The target is the phage gp6-like head-tail connector protein from Brevibacillus: MAMKLVVKPTQEPITLEEMKAYLRIDDNEFDDVIPSLIQAAVEHCEIYQNRAYITQAWEITFDHFPQSYIKIPKPPLQEVVGITFIDKDGNQIAWGPENYIVDNYSEPGRIVLAHGKTWPSVTLQPINGVRIQFVAGYGDPTDIPERVKQAIKIFVAHRFEFPESEDVPAVVYSLLRPTRISPL

The starting design is a 68-residue minibinder: SKENLKRQLKLLQRFLEQYAEMFRSSDAGSPEAIERFMAVFKVLLKMLVSVSEKLEEEEEEEEEEEEQ

This is the structural model for those sequences.
């Protein structure tokens, strides 16, 4: 399985202004620094939990037709945009949504063949012949769990106060661990 | 960056066009199929609007910096 982020989040879970309020900063001296600290903290927390926070789009690929459920990384899964196959001759085959069922209630999300459907009778190209585009994340900043937002704020505050430290406060992991997803 | 946002905007437009074409050519007119189409379409459109707004914001910031 290979993965590619194709549409990045357009927002962060925590705004510059929210973070300045948390740090009790009243001026704009650090307006160039704090956004990068927020971004780094968000990336760290997303990797640790194996989740997407703000709405974002991914493409995943496989070399073979799956034998059972397809597990979709980066929960929560919002929607499956499309599934395509590339055959041995390079022909692109769109596989319509009537052929599969999407489970976006589970974490990770899942895709399974609809009742009575089979994978197409084609020989896939040797690599990346199965392609799935999907949208993942909790949604907008207001949809992000408060435990996640608090973990991000604590991480940013620590990096702001101790910029050369490699440590991450243990409480960050305590806040994130209960909803951490195992790697796929 | 502004180039990356433009690329993402084009990609989202392509997703919307491909998804609309797939639905138009489909014989699936069931309520469940229509509901699923609308859900996917809404998410893609929301993302497209968000990327477009971010691009406009960066263009405005760039113009303000050039004027100073």
């Amino acid at each position: 399985m290979a993965m590619k982020l194709v549409v990045k989040p357009t927002q962060e879970p925590i705004t510059l202004e929210e973070m300045k309020a948390y740090l009790r900063i009243d001026d704009n001296e650090f307006d160039d620094v704090i956004p990068s600290l927020i971004q780094a903290a968000v990336e760290h927390c997303e990797i640790y939990q194996n989740r997407a926070y703000i709405t974002q789009a991914w493409e995943i690929t496989f070399d073979h037709f799956p034998q059972s459920y397809i597990k979709i990384p980066k929960p929560p899964l919002q929607e499956v945009v499309g599934i395509t196959f590339i055959d041995k001759d390079g022909n692109q085959i769109a596989w319509g949504p009537e052929n599969y069922i999407v489970d976006n209630y589970s974490e990770p999300g899942r895709i399974v063949l609809a009742h009575g459907k089979t994978w197409p009778s084609v020989t896939l190209q040797p690599i990346n012949g199965v392609r799935i585009q999907f949208v993942a994340g909790y949604g907008d900043p207001t949809d992000i769990p408060e435990r996640v937002k608090q973990a991000i704020k604590i991480f940013v505050a620590h990096r702001f106060e101790f910029p050369e430290s490699e440590d991450v406060p243990a409480v960050v992991y305590s806040l994130l661990r209960p909803t951490r997803i195992s790697p796929l | 960056s502004k180039e990356n946002l433009k690329r993402q905007l084009k990609l989202l437009q392509r997703f919307l066009e491909q998804y609309a074409e797939m639905f138009r050519s489909s014989d699936a007119g069931s309520p469940e199929a229509i509901e699923r189409f609308m859900a996917v379409f809404k998410v893609l459109l929301k993302m497209l609007v968000s990327v477009s707004e971010k691009l406009e914001e960066e263009e405005e910031e760039e113009e303000e910096e050039e004027e100073q």

The binder lays two helices against a site made largely of target strands. There the target offers a nonpolar surface of Val6, Val7, Ala57, Val81 and Val135, along with the polar Glu79 and Gln133. Its loops contribute Lys8, Thr10, Thr55 and Asp140, and Pro97 and Glu98 sit in a helix. All structures and outcomes here are computed predictions that have not been tested in the lab.

Each round mutates the best design so far, called the parent. Round 1 makes M47I and V51F in helix 2 of the starting design. Met47 lies against target Val7, Thr55, Gln56, Ala57 and Val135, while Val51 only grazes target Val7 and Thr10. Predicted binding is reduced. The variant cannot be placed reliably, so there are no new contacts to read. A branched isoleucine may lack methionine's reach, or phenylalanine may be too bulky at 51, but the two effects cannot be separated.

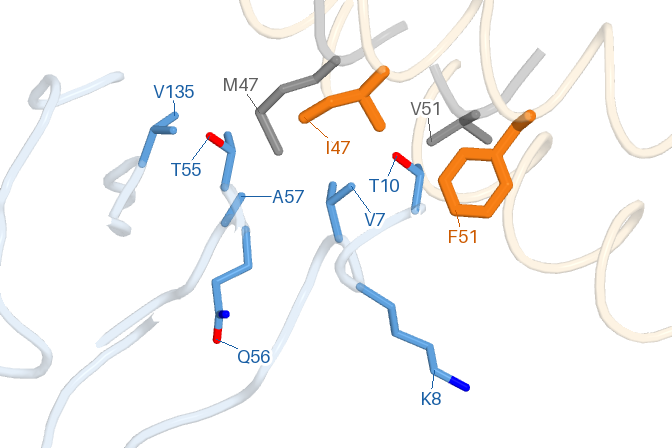
M47I and V51F near target Val7, Thr10, Ala57 and Val135, with old side chains in gray, new ones in orange and target residues in blue. Each close-up shows one of several predicted models, with close polar atoms joined by dashes; some don't hold up in repeat predictions, and the text doesn't count them.

Round 2 pairs F15Y with M47K. Phe15, in helix 1, rests on target Val6, Val81 and Gln133, and Met47 covers the patch around target Ala57. The pair is expected to reduce affinity sharply, and no dependable binding mode emerges. Both mutations bring polar groups onto mostly nonpolar surface, so the cost of burying a charge or a hydroxyl is a plausible cause.

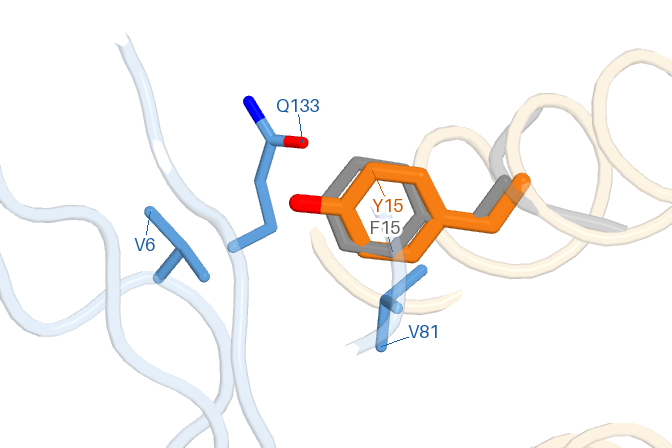
F15Y overlaid on the parent's pose, beside target Val6, Val81 and Gln133.

Round 3 tries Q8L alone. The binder's Gln8, in helix 1, touches target Val7 and hydrogen bonds to the backbone of target Lys8. The variant comes out behind in the prediction, with its position on the target uncertain. Leucine could in principle still pack against a valine, but its side chain cannot hydrogen bond, which suggests that the glutamine amide matters.

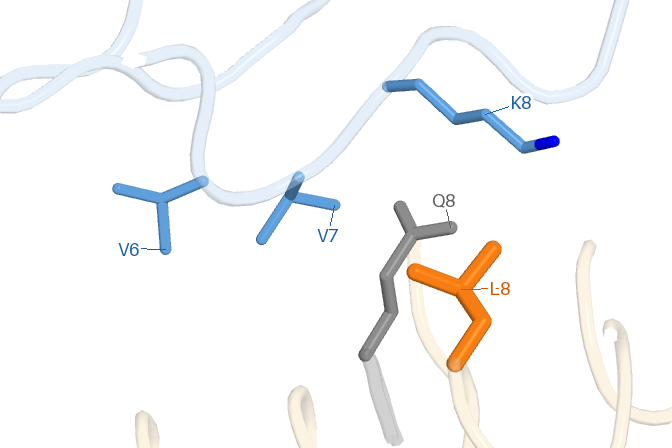
Q8L with target Val6, Val7 and Lys8.

In round 4, K46R changes a helix 2 lysine that forms a salt bridge with target Asp140. Predicted binding is essentially unchanged, and the parent stays. Arg46 keeps the charge but finds no lasting partner, and binder Met22 loses its contact with target Pro97. Neither interaction seems to contribute much in this design.

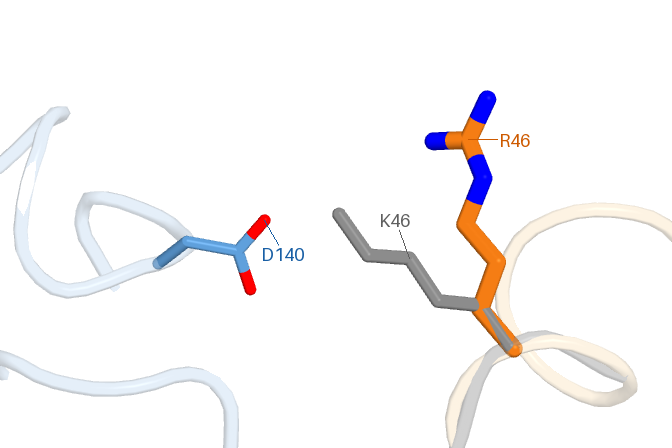
K46R and target Asp140.

Round 5 combines A39E and M47H, both in helix 2. Ala39 just brushes target Glu79, while Met47 spans the surface from target Val7 to Val135. The combination is predicted to be harmful and gives no trustworthy complex. Glu39 might repel the target's glutamate, and histidine is shorter, stiffer and more polar than methionine. Either could be responsible.

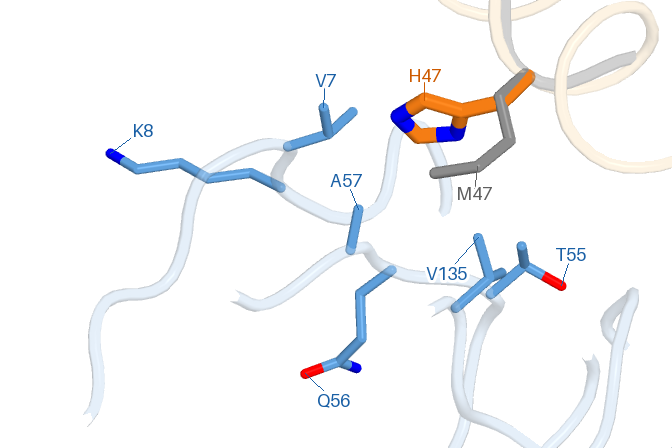
M47H superimposed on the parent's pose, among target Val7, Thr55, Gln56, Ala57 and Val135.

Round 6 makes A39S and V40M. Both residues face target Glu79 from helix 2, with Ala39 hardly reaching it and Val40 packed against it. Predicted binding is reduced, so the starting design remains the parent. The placement is too uncertain to interpret. A long methionine may fit poorly where a compact valine sits, though this round cannot clear the serine.

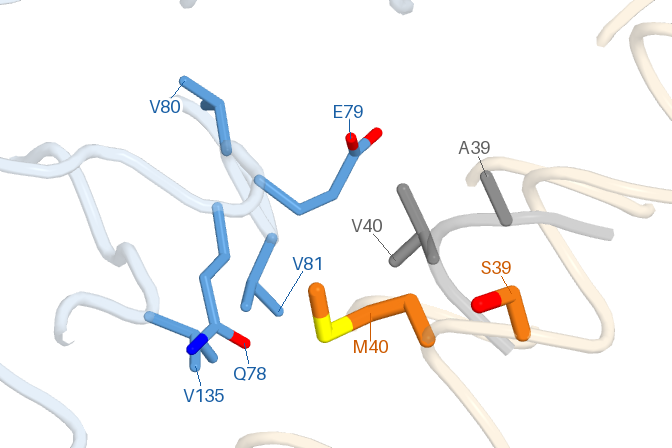
A39S and V40M near target Gln78, Glu79, Val80 and Val81.

Round 7 introduces N4E near the beginning of helix 1, where Asn4 makes only glancing contact with target Lys8. Predicted binding is greatly improved, and this variant becomes the parent. Glu4 lies against that lysine and forms a salt bridge with it, while binder Tyr19 gains a contact with target Val81. Glutamate adds both length and a negative charge, which probably lets it reach the lysine and secure this end of the helix.

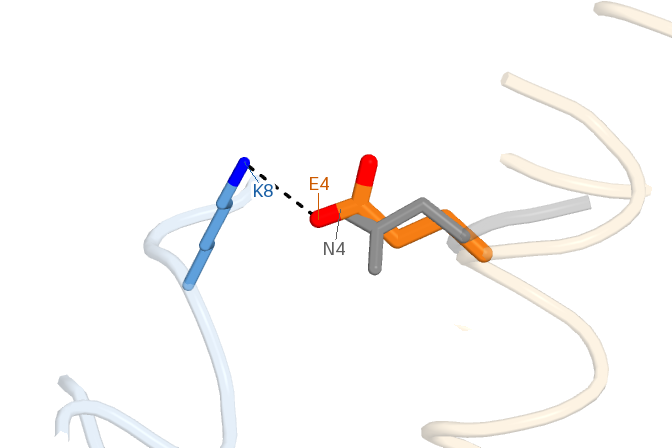
N4E and target Lys8.

Round 8 puts Q8L and A39L on the new parent. Binder Gln8 still touches target Val7 and bonds to the backbone of target Lys8, and Ala39 sits at the fringe of target Glu79. The variant falls far behind in the prediction and has no well-defined position on the target. Losing the hydrogen bond is a likely contributor, as in round 3. The effect of a leucine beside the target's glutamate cannot be judged separately.

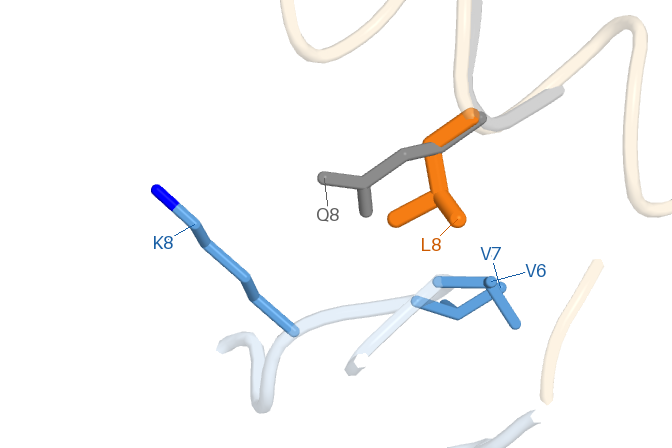
Q8L laid onto the parent's pose, next to target Val6, Val7 and Lys8.

Round 9 brings together D27G and A39S. Asp27, in the binder's loop, has no persistent contact with the target, and Ala39 scarcely meets target Glu79. The pair is expected to enhance affinity, and both mutations are carried forward with N4E. Ser39 now hydrogen bonds to target Glu79, while Gly27 still has no regular partner. A small hydroxyl donating to a carboxylate is an appealing explanation, but glycine could also help by easing the turn. The result also points toward V40M as the trouble in round 6, although the parents differ.

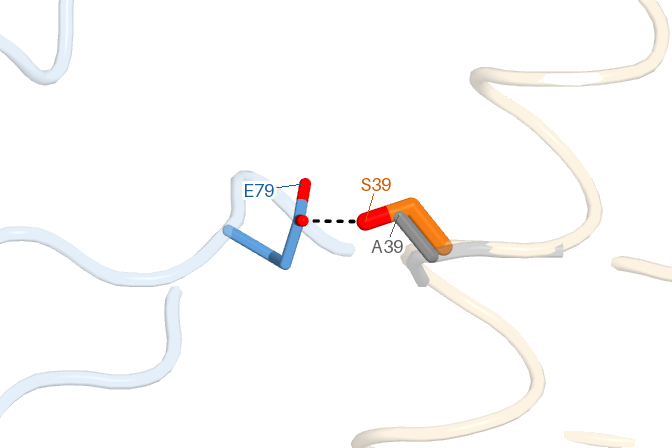
A39S and target Glu79.

In round 10, the mutations are L11F and L44Y. Leu11 in helix 1 sits on target Val6, and Leu44 in helix 2 sits on target Val81. Together they are predicted to be very harmful. Phe11 reaches target Val6 and Val7, and Tyr44 touches target Val81 and Val135 while hydrogen bonding to Gln133. Binder Val40 also picks up target Val81. However, binder Gln8 comes off target Val7, Phe15 comes off target Gln133, and Arg36 loses a hydrogen bond that the parent makes to the backbone of target Tyr100. The larger rings may be gaining their own contacts by pushing their neighbors out of place.

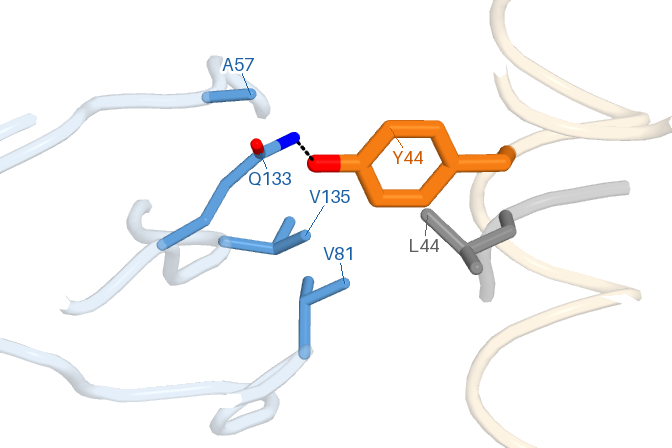
L44Y among target Ala57, Val81, Gln133 and Val135.

Round 11 tests Q8R, replacing the glutamine that meets target Val7 and the backbone of target Lys8. Predicted binding drops steeply, and the binder cannot be positioned with confidence. Arginine can donate hydrogen bonds, but it is longer and would put a positive charge near the target's lysine. Taken with the leucine result, this suggests that the position needs both glutamine's size and its neutral amide.

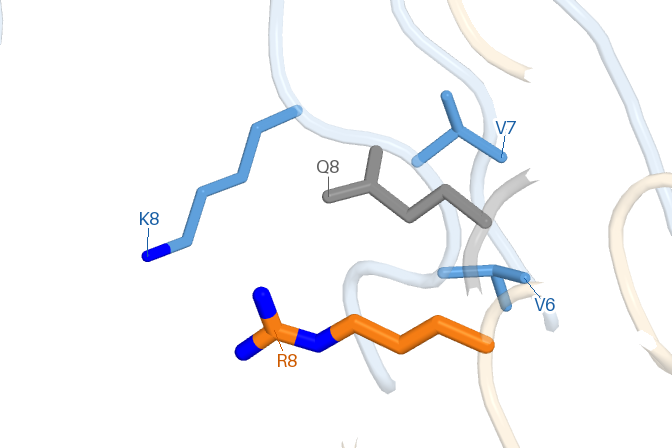
Q8R with target Val6, Val7 and Lys8.

Round 12 makes L12A in helix 1, where Leu12 leans on target Val7. This is expected to reduce affinity greatly. Ala12 hardly reaches the valine, and binder Arg36 loses its bond to target Tyr100. New contacts appear between binder Gln8 and target Lys8, Phe15 and target Ala57, and Met22 and target Gly82, but they do not compensate. The likely cost is the lost nonpolar cover over target Val7.

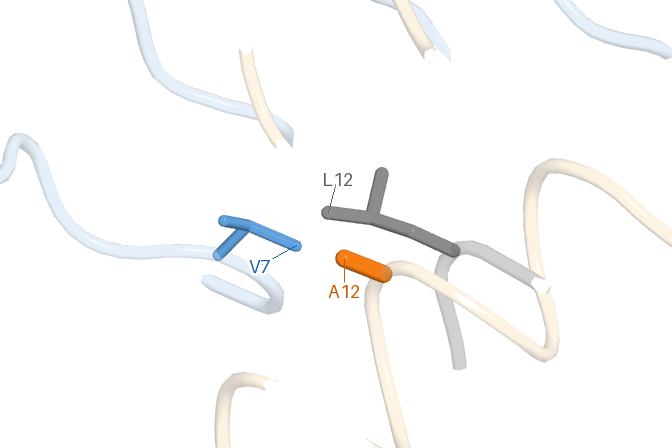
L12A and target Val7.

Round 13 combines F15L and V43I. In the current parent, Phe15 contacts target Val81 and Gln133, and Val43 in helix 2 contacts target Glu79 and Val135. The prediction puts this variant far behind. Ile43 keeps the same partners, whereas Leu15 leaves target Val81 and only skims Gln133. Binder Gln8 now lies against target Lys8 but loses the hydrogen bond to its backbone. The missing aromatic ring seems the likelier cause, though isoleucine's extra bulk could also shift the helices.

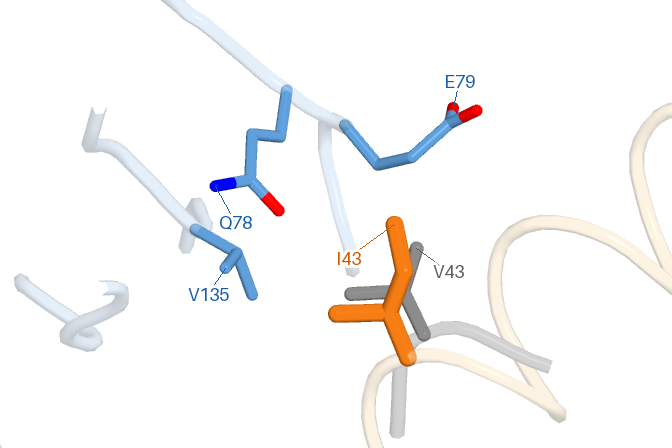
V43I beside target Gln78, Glu79 and Val135.

Round 14 makes Y19N and S50Q. Tyr19 in helix 1 now has only marginal contact with target Val81 and Pro97, and Ser50 in helix 2 touches target Thr10. Predicted binding is improved, and both mutations join the parent. Gln50 keeps the contact with target Thr10 and adds a hydrogen bond to Asp140, while Asn19 makes no stable contact. Glutamine's longer reach may explain the gain, but removing a bulky, little-used tyrosine could contribute too. Binder Arg36 loses its hydrogen bonds to the backbone of target Pro97 and Tyr100, so those appear dispensable.

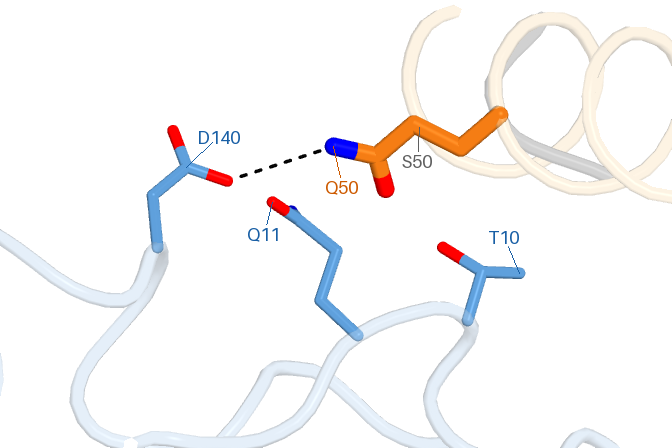
S50Q with target Thr10, Gln11 and Asp140.

Round 15 tries M22S and A33I. Met22 in helix 1 rests on target Pro97, and Ala33 in helix 2 has no consistent target contact. The pair is predicted to be harmless but brings no clear gain, so it is not kept. Ser22 still touches the proline, Ile33 meets target Pro97 and Glu98, and Arg36 recovers its bonds to the target backbone. The added contacts do not explain the level result. This region may matter little, or the two mutations may offset each other.

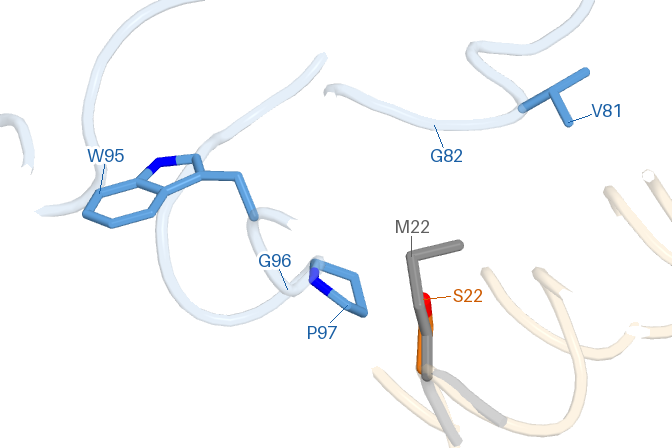
M22S near target Val81, Gly82, Trp95 and Pro97.

In round 16, S26A changes a serine at the end of helix 1 that has no regular contact with the target. Predicted binding stays about the same, and the parent is retained. Ala26 comes just within reach of target Glu98, probably too lightly to matter.

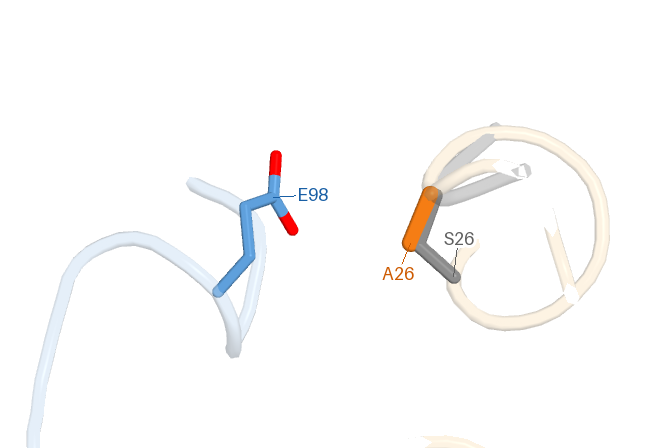
S26A and target Glu98.

The best design overall is the one from round 14, which carries N4E, Y19N, D27G, A39S and S50Q. It comes out far ahead of the starting design in the prediction, with a confidently modelled interface. Its sequence is: SKEELKRQLKLLQRFLEQNAEMFRSSGAGSPEAIERFMSVFKVLLKMLVQVSEKLEEEEEEEEEEEEQ

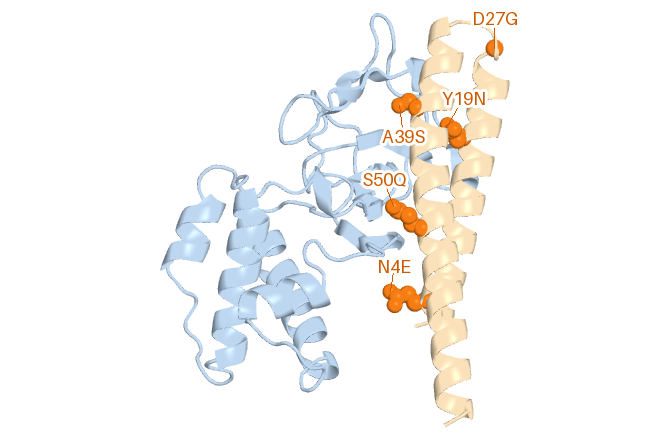
The whole final complex, with the target in pale blue, the binder in pale orange and the side chains that differ from the start as orange spheres.

Against this target, the predictions favor a closely fitted nonpolar core. On helix 1, that means Leu11 on target Val6, Leu12 on target Val7, and Phe15 across target Val81 and Gln133. On helix 2, it means compact valines at 40 and 43, Leu44 on target Val81, and a long, flexible Met47 over the patch around target Ala57. Of these, only Leu12 is tested alone, so the case for the others rests on paired mutations.

Around the core, the predictions favor polar side chains matched to a particular partner. The best supported are an acidic Glu4 for target Lys8 and a neutral Gln8 for that lysine's backbone. Hydrogen bond donors facing the target's acids also look useful, with Ser39 at target Glu79 and Gln50 at target Asp140, though each arrives with a second mutation. Binder positions 22, 26, 33 and 46 tolerate the substitutions tried. The changes to avoid, as far as predicted binding goes, are replacing Gln8 or trimming Leu12, and probably also shrinking Phe15, putting polar or branched residues at 47, and crowding positions 11 and 44 with aromatic rings.